The starting design was a 74-residue minibinder containing a strand and helices, and it had no well-defined position on its target, a Calx-beta domain-containing protein from the Terrabacteria group. All structures and outcomes described here came from computation, with none measured by experiment.

Target sequence, possibly one domain of the protein: MERCEIKINDVSKKEGNVGTTPFVFTVSLDRSPIDPVTVKYATSNVTATAPSDYIATSGTVVFPSGVQQQTITVLVKGDTTREGNETFFVILSNPSPNAAERPCAA

Starting binder: VEEYYFYIKPVDTGDDDDTIDFENFTGPFTKSEFEEMIKKFKKKADKTKNKKKYKQYYKMLKAMKDMFRKFFGK

This is the structural model for those sequences.
Amino acid sequence: MERCEIKINDVSKKEGNVGTTPFVFTVSLDRSPIDPVTVKYATSNVTATAPSDYIATSGTVVFPSGVQQQTITVLVKGDTTREGNETFFVILSNPSPNAAERPCAA
Amino acid sequence: VEEYYFYIKPVDTGDDDDTIDFENFTGPFTKSEFEEMIKKFKKKADKTKNKKKYKQYYKMLKAMKDMFRKFFGK
Repeated sequence: MERCEIKINDVSKKEGNVGTTPFVFTVSLDRSPIDPVTVKYATSNVTATAPSDYIATSGTVVFPSGVQQQTITVLVKGDTTREGNETFFVILSNPSPNAAERPCAA
Repeated sequence: VEEYYFYIKPVDTGDDDDTIDFENFTGPFTKSEFEEMIKKFKKKADKTKNKKKYKQYYKMLKAMKDMFRKFFGK
């Protein structure tokens, strides 16, 4: 049938003037998994660079059985300088076989 | 055919209104879909009159090409 689709929402920009600001990304499946689903994630530099602009983050998101949503938090350092927007990517890759090979909870 | 399914979410850390539209980068992407998006983004960058935006577009374009090479090989 169809695969579980992995989605990530847009983040609301919450950068403050000081310290770090958590940028929280919600990662969701379109269906509740019967077996745990995993997906790897990593941040990647574009114009923003770790560690000066944000804290590089990588790992594996795990959706336990029956869990459709998880979050990834990336700490973004506040910058009071007025020069330009800085951008980085959050990349999801390498989903577990039960998400890629077979539809979860068909 | 090996296809990587991945999602790319550009995150803007500044508050400048001269933003680049990245909302169309929600995956997953096949190799040729990602390649086509790089081409479309290049066309937007070529249209930009603002020097600061052009510089940002070029840097982002380079990052997209680097990721393409990383995930899809050559």

Below, target residues are marked as such, and all others belong to the binder.

The first trial combined p.Phe6Leu and p.Asp15Ser in loops, p.Tyr7Phe in the first strand and p.Met67Phe in the second helix. None of the original residues had assignable contacts. Predicted binding was essentially unchanged, the binder still had no settled position, and the starting design remained the current lead.

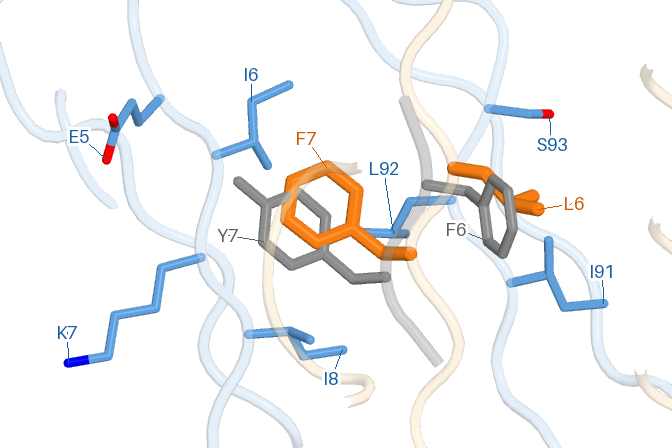
Substitutions p.Tyr7Phe and p.Phe6Leu near target Ile6, Ile91 and Leu92, with old side chains gray, new ones orange and target residues blue. Only one of the repeated predictions is pictured each time, with dashes for its possible hydrogen bonds; the discussion ignores those that don't recur across predictions.

The second trial made p.Thr13Ile in the strand and p.Lys59Tyr in the second helix, again without known prior contacts. Predicted binding improved, and this became the current lead. The binder now had a defined position: Ile13 formed a backbone hydrogen bond with target Glu86 and nestled among target Phe23, Ala48, Val76, Glu86 and Phe88, while Tyr59 lay against target Val46 and Thr47. Isoleucine probably suited that largely nonpolar patch better than threonine, although either substitution could have driven the gain.

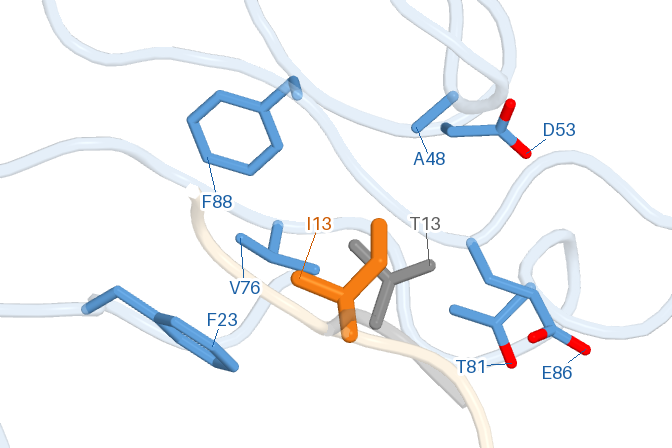
Substitution p.Thr13Ile among target Phe23, Ala48, Val76 and Phe88.

Next came p.Phe6Leu, p.Ile8Thr and p.Ile13Arg. Phe6 had touched target Ser93, strand residue Ile8 had covered target Phe89 and Ile91, and Ile13 had occupied the nonpolar patch. The set was predicted to impair binding and was dropped. The binder could no longer be placed reliably, plausibly because polar and charged groups had replaced hydrophobic anchors.

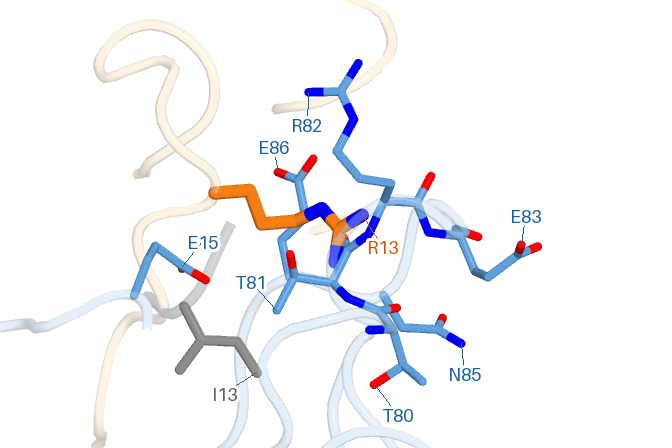
Substitution p.Ile13Arg, with the variant overlaid on the earlier pose, near target Glu15, Arg82 and Glu86.

Trial four changed the second helix with p.Lys52Gly and p.Phe71Tyr. Lys52 had no consistent partner, and Phe71 had rested on target Ser93. Predicted binding stayed about level, so neither was kept. Gly52 only grazed target Asn85, as Tyr71 did target Ser93, suggesting that both positions were peripheral.

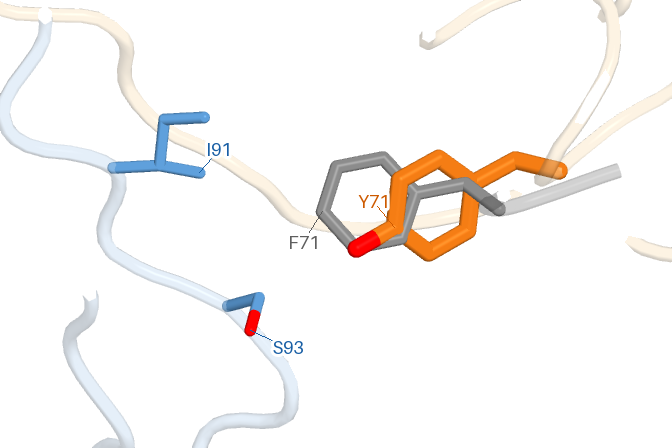
Substitution p.Phe71Tyr beside target Ile91 and Ser93.

The fifth trial brought p.Tyr7Trp, p.Phe22Met, p.Thr26Asn and p.Ala63Lys. Tyr7 had packed against and hydrogen-bonded to target Ile6 and Leu92. Among loop residues, Phe22 had brushed target Thr87 and Thr26 had no regular contact, while helical Ala63 had touched target Phe89. The combination was predicted to improve binding and became the current lead.

Trp7 preserved the tyrosine's interactions and also reached target Pro95. Lys63 hydrogen-bonded to target Ser44 and lay across target Val46 and Phe89, whereas Met22 and Asn26 made only glancing contacts. Elsewhere, Asn24 and Gln56 gained hydrogen bonds to the target backbone at Ile8 and Asn85, respectively, and Tyr59 left target Val46. The larger ring and the long lysine chain may both have covered more surface, but neither was tested alone.

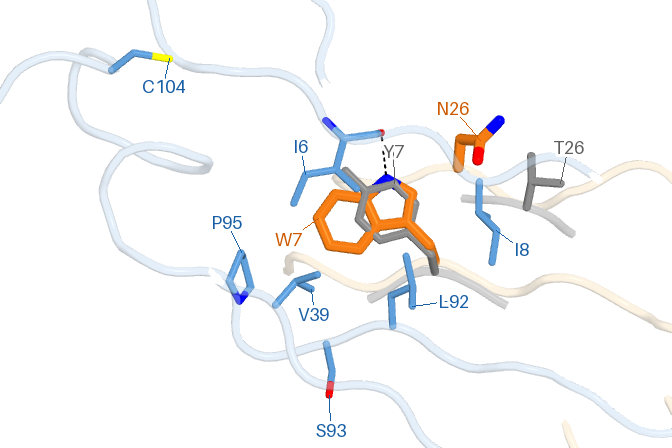
Substitutions p.Tyr7Trp and p.Thr26Asn with target Ile6, Ile8, Leu92 and Pro95.

Trial six applied p.Phe6Asn, p.Trp7Leu, p.Lys9Asn and p.Lys63Pro. Trp7 and Lys63 had the contacts just described, and Phe6 had skimmed target Leu92 and Ser93. Strand residue Lys9 had lain along target Ile8 and Phe25, salt-bridged target Asp10 and paired backbones with target Val90. Predicted binding was greatly reduced, and the variant was discarded. No dependable pose remained. Lost packing, a lost charge pair and a helix-disrupting proline were all plausible causes.

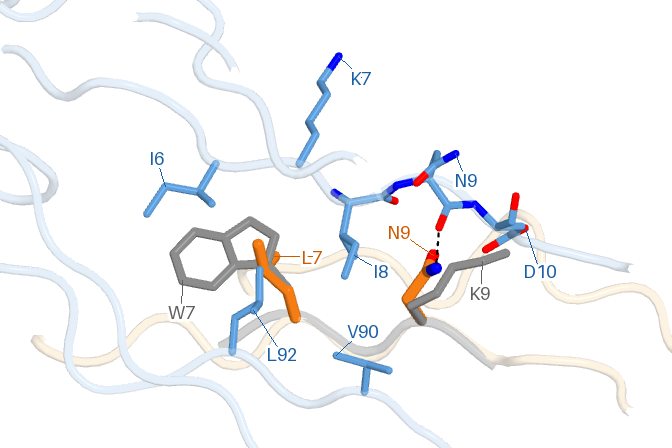
Substitutions p.Trp7Leu and p.Lys9Asn with target Ile6, Asp10, Val90 and Leu92.

The seventh trial tested p.Leu61Val, at a second-helix position with no persistent target contact. Predicted binding was effectively unchanged, and the current lead stood. Valine did not engage the target either, which probably explained the indifference.

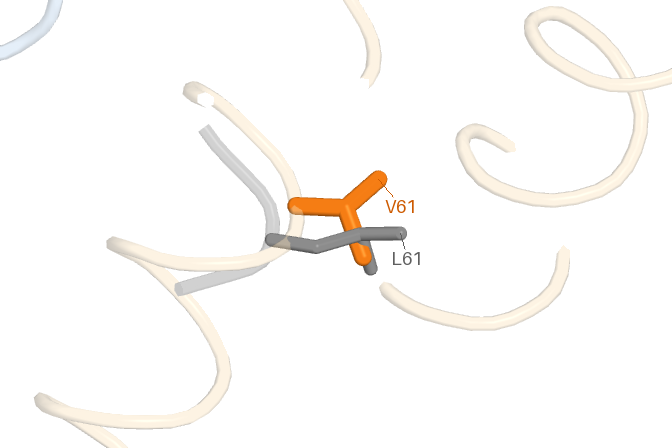
Substitution p.Leu61Val, with no target residue close enough to draw.

Trial eight paired p.Tyr5Ser, in the loop before the strand, with p.Asp12Leu within the strand. Tyr5 had leaned on target Pro95 and Ala100, and Asp12 had lightly touched target Phe23, Glu86 and Thr87. The pair made no clear difference to predicted binding and was not retained. Ser5 still reached target Pro95 and Leu12 met target Asn85, but Ile13 lost its packing with target Phe23, Ala48 and Glu86. Gains and losses may have offset each other.

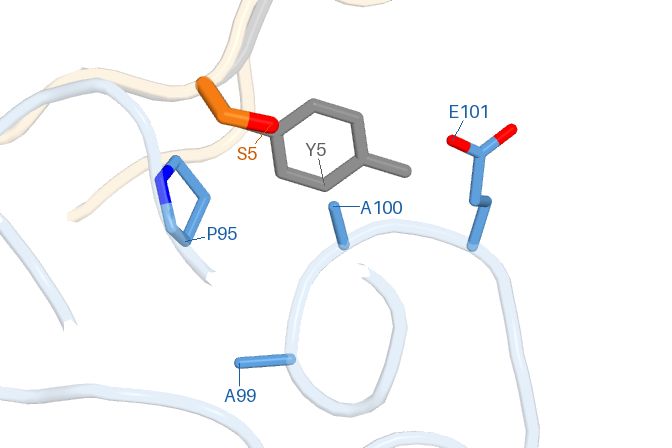
Substitution p.Tyr5Ser near target Pro95 and Ala100.

In trial nine, p.Lys9Glu replaced the partner of target Asp10, and p.Met64Ala shortened a helical side chain that had rested on target Phe89. Predicted binding was reduced, and both were dropped. Glu9 retained the packing and backbone pairing but put a negative charge beside target Asp10, while Ala64 no longer reached the target. The hydrogen bonds from Asn24 and Gln56 to the target backbone also disappeared. Charge repulsion and thinner hydrophobic cover could each have contributed.

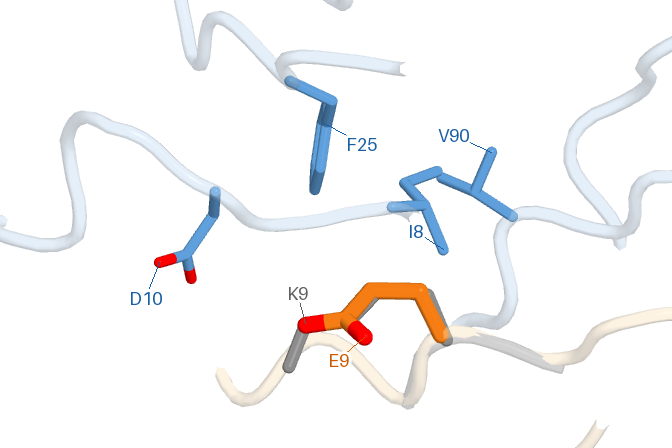
Substitution p.Lys9Glu with target Ile8, Asp10, Phe25 and Val90.

The tenth trial made only p.Phe6Ile, where the ring had been in marginal contact with target Leu92 and Ser93. Predicted binding improved, giving a new current lead. Binder Ile6 settled against target Ile91, although Gln56 lost its bond to target Asn85 and Met67 left target Phe89. The compact, beta-branched side chain probably fitted this spot beside the strand better. Leucine and asparagine had appeared here only in combinations, so they offered no clean comparison.

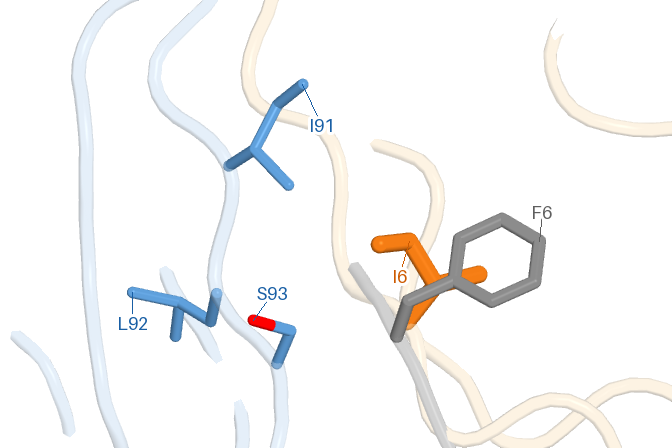
Substitution p.Phe6Ile beside target Ile91, Leu92 and Ser93.

Trial eleven reversed a charge with p.Lys63Glu. The lysine had hydrogen-bonded to target Ser44 and the backbone of target Asn45 while covering target Val46 and Phe89. This substitution was predicted to impair binding, so lysine stayed. Glu63 kept those contacts except the bond to target Asn45, and binder Ile6, Asn24 and Asn26 lost interactions elsewhere. A likely reason was that lysine could donate a hydrogen bond to a backbone carbonyl and glutamate could not.

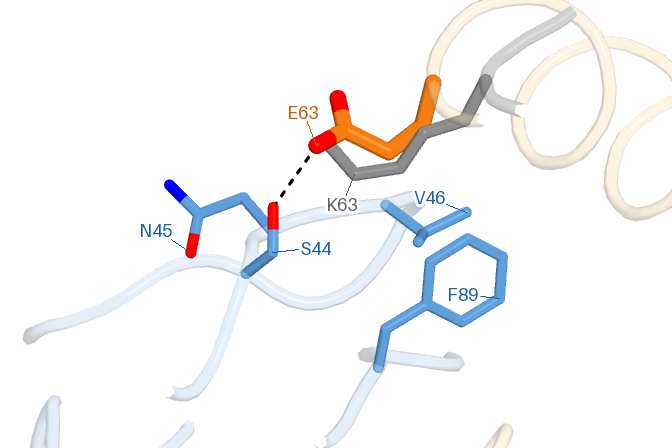
Substitution p.Lys63Glu with target Ser44, Asn45, Val46 and Phe89.

The twelfth trial combined p.Tyr5Phe, p.Asn26His, p.Gln56Arg and p.Met67Asn. Tyr5 had contacted target Pro95 and Ala100, and Asn26 had touched target Lys7 and bonded to the backbone of target Ile8. In the second helix, Gln56 had engaged target Asn85 and Thr87, and Met67 had covered target Ile91. Predicted binding fell sharply, and the set was rejected.

Phe5 shifted to target Ala100 and Glu101, His26 disengaged, Arg56 kept only the hydrogen bond to target Thr87, and Asn67 scarcely reached target Ser44. Asn24 lost its bond to target Ile8, and Lys63 its bond to target Ser44. These scattered losses apparently outweighed some new helix contacts.

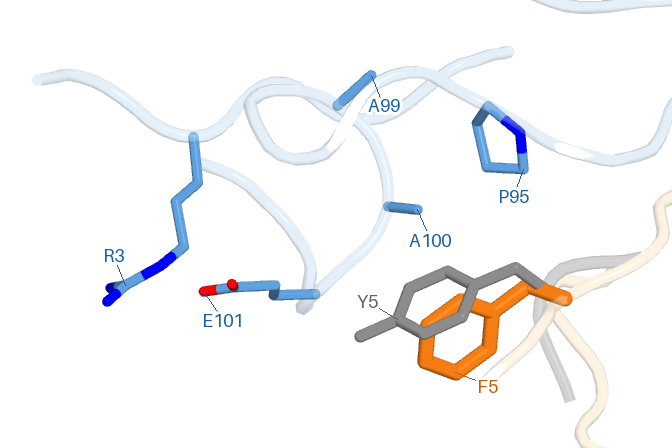
Substitution p.Tyr5Phe near target Pro95, Ala100 and Glu101.

Trial thirteen introduced p.Tyr4Glu at a loop residue with no stable target partner. Predicted binding was reduced, and the tyrosine was retained. Glu4 also stayed clear of the target, so direct contacts did not explain the result. The effect may have been indirect: Tyr5 left target Pro95, and Asp16 and Asn24 lost hydrogen bonds, even as Met67 and Phe71 gained packing.

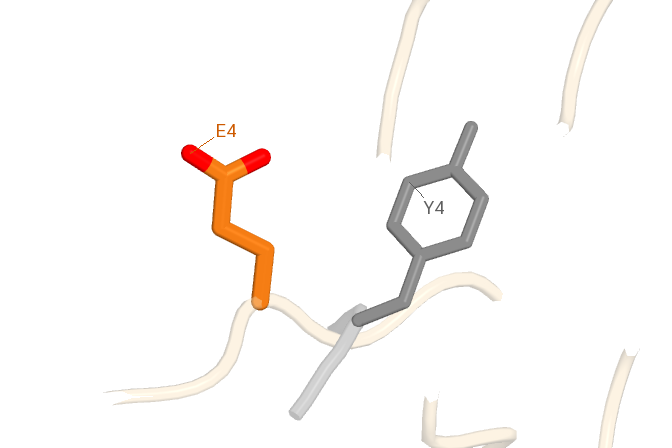
Substitution p.Tyr4Glu, with no target residue within drawing distance.

Trial fourteen isolated p.Tyr5Phe, removing the hydroxyl from the ring that lay on target Pro95 and Ala100. It was predicted to impair binding severely and was not carried forward. Phe5 touched the same residues, leaving the loss unexplained by contacts. A role for the hydroxyl would fit the earlier tolerance of serine, but that variant had carried another substitution on an older lead.

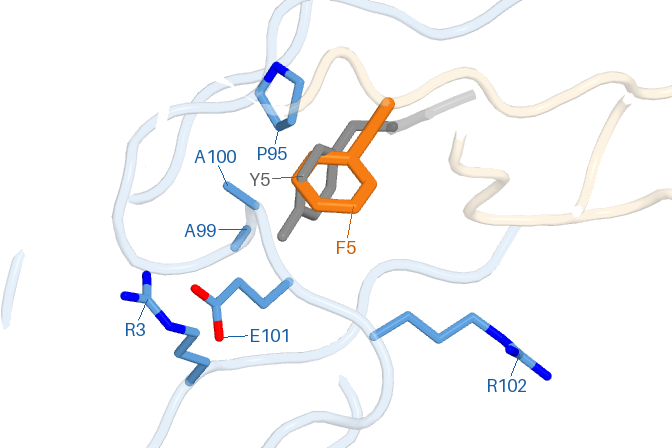
Substitution p.Tyr5Phe with target Arg3, Pro95 and Ala100.

The fifteenth trial made p.Glu3Gln, p.Asp12Glu and p.Met67Ile. Loop residue Glu3 had no lasting contact, Asp12 had touched target Asn85 and made a backbone hydrogen bond to target Lys13, and Met67 had rested on target Ile91. With predicted binding about the same, the current lead was kept. Gln3 remained unengaged, Glu12 hydrogen-bonded to target Asn85, and Ile67 moved onto target Phe89. These looked like exchanges of comparable interactions.

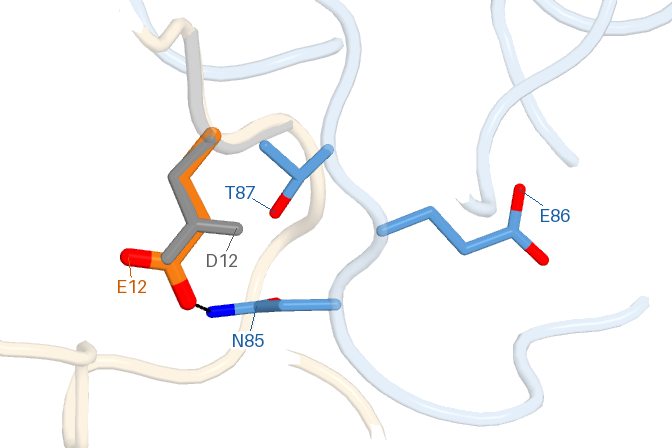
Substitution p.Asp12Glu beside target Asn85, Glu86 and Thr87.

Trial sixteen joined p.Asp12Glu with p.Pro10Ala and p.Asp15Arg. Asp12 had the contacts just noted, strand residue Pro10 had sat on target Phe89, and Asp15 had only brushed target Asn17 and Asn85. Predicted binding improved, and all three entered the current lead.

Ala10 stayed on target Phe89, now joined by Met22, and Glu12 again bonded to target Asn85. Arg15 lay against target Asn17 and hydrogen-bonded to it, while its backbone bonded to target Asn85. Since Glu12 had already appeared in a neutral set, arginine's reach or the removal of proline from the strand seemed likelier explanations, though neither was isolated.

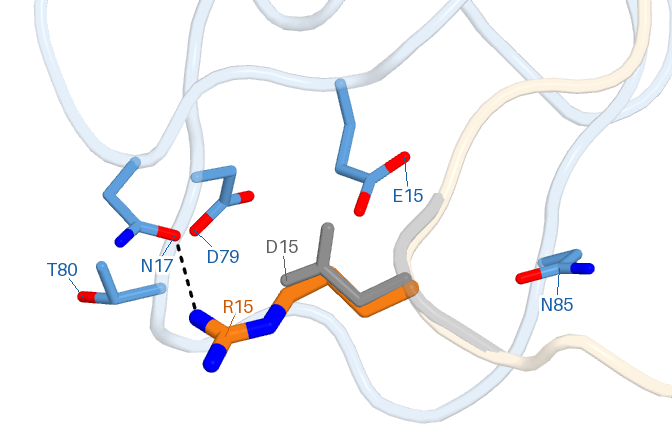
Substitution p.Asp15Arg near target Glu15, Asn17, Asp79 and Asn85.

In trial seventeen, p.Arg15Gly accompanied p.Asn24Asp and p.Phe34Met. Arg15 had engaged target Asn17 and Asn85, Asn24 had bonded to the backbone of target Ile8, and Phe34, in the first helix, had no regular target contact. Predicted binding was much reduced, and none was kept. Gly15 preserved only the backbone bond to target Asn85, Asp24 and Met34 were unengaged, and Asn26 let go of target Lys7 and Ile8. Removing the arginine side chain and the asparagine's hydrogen-bond donor may have loosened separate parts of the interface.

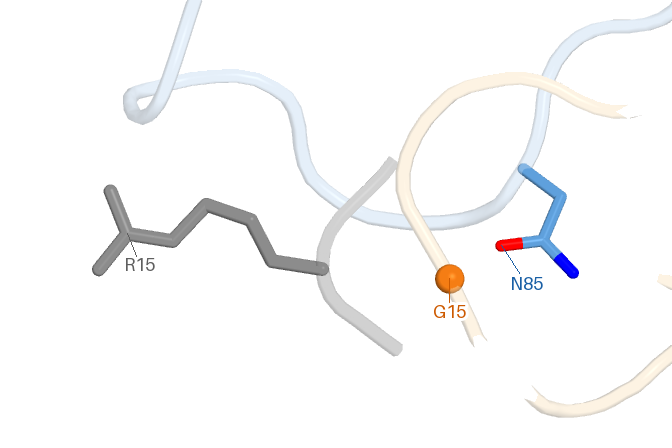
Substitution p.Arg15Gly near target Asn85, with the old binder overlaid on the new pose.

Trial eighteen altered the loop after the strand with p.Arg15Lys, p.Asp16Tyr and p.Asp18Glu. Arg15 had held target Asn17 and, like Asp16, had bonded through its backbone to target Asn85, which Asp18 had grazed. The set was predicted to impair binding strongly and was discarded. Lys15 lost target Asn17 and hardly reached target Asn85, and Met22 left target Phe89. Tyr16 packed against target Gly84 and Asn85, and both it and Glu18 made backbone bonds to the latter. Positive charge alone seemed not to reproduce arginine's contacts, although the neighbouring substitutions could also have reshaped the loop.

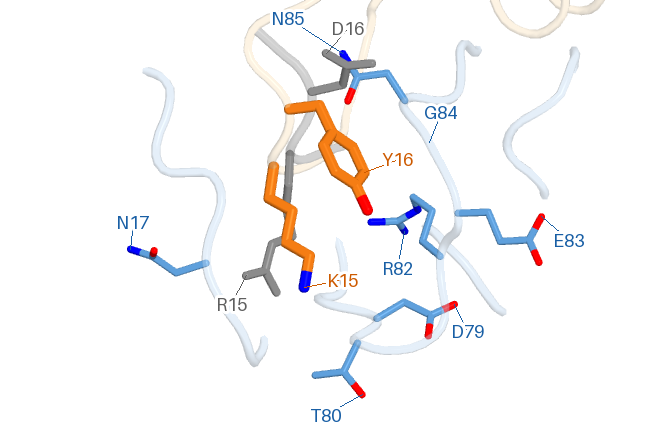
Substitutions p.Arg15Lys and p.Asp16Tyr with target Asn17, Gly84 and Asn85.

Trial nineteen tested p.Tyr5Lys, replacing the ring on target Pro95 and Ala100. Predicted binding dropped steeply, and the current lead stood. Lys5 found no steady partner, and binder Ile6, Met22 and Asn24 also lost contacts. A flexible, charged chain was probably a poor match for this small nonpolar surface, though packing alone could not account for the phenylalanine result.

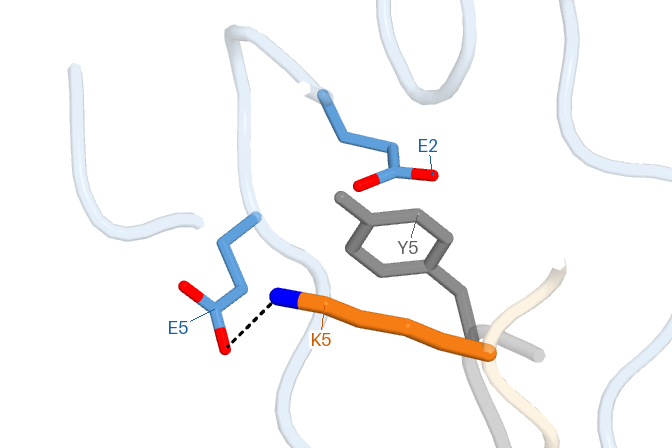
Substitution p.Tyr5Lys near target Glu2 and Glu5, with the old binder overlaid on the new pose.

The best design overall came from trial sixteen. It carried p.Phe6Ile, p.Tyr7Trp, p.Pro10Ala, p.Asp12Glu, p.Thr13Ile, p.Asp15Arg, p.Phe22Met, p.Thr26Asn, p.Lys59Tyr and p.Ala63Lys. Its interface was modelled with confidence, and its predicted binding was greatly improved over the start.

Final binder: VEEYYIWIKAVEIGRDDDTIDMENFNGPFTKSEFEEMIKKFKKKADKTKNKKKYKQYYYMLKKMKDMFRKFFGK

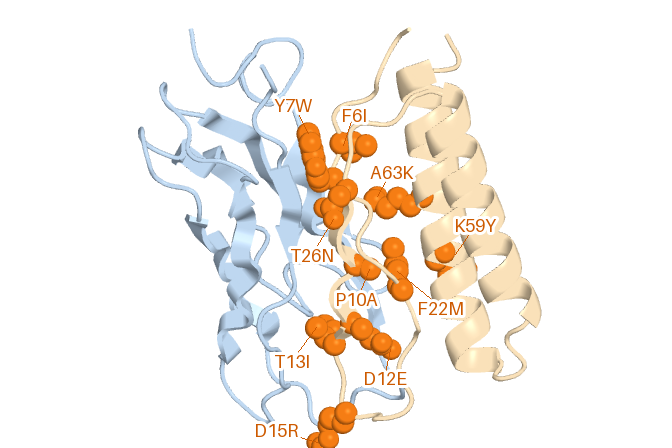
The final complex, with the target pale blue, the binder pale orange and side chains that differ from the start as orange spheres.

For this target, the predictions favored a binder strand whose positions 7, 9, 11 and 13 paired backbones with target Leu92, Val90, Phe88 and Glu86. Along it, they favored a large aromatic at 7, lysine at 9 beside target Asp10 and isoleucine at 13 in the nonpolar patch, with the untested Val11 covering target Phe23, Phe25 and Phe88. Hydrophobic side chains at binder positions 6, 8, 22, 60, 64 and 67 covered target Phe89 and Ile91, and Tyr59 rested on target Thr47. Around this core, the preferred polar groups were hydrogen-bond donors: Arg15 toward target Asn17, Asn24 and Asn26 toward the backbone of target Ile8, and Lys63 toward target Ser44 and Asn45.

Single substitutions gave the firmest support to binder Tyr4, Tyr5, Ile6 and Lys63, and argued against glutamate at 4 or 63 and against phenylalanine or lysine at 5. Combined substitutions argued more tentatively against acidic residues at 9 or 24, polar or charged residues at 8 or 13, a shortened side chain at 64, proline at 63 and any replacement tried for Arg15. Changes at positions 3, 52, 61 and 71 came with little shift in predicted binding, making them the likeliest places to tolerate variation.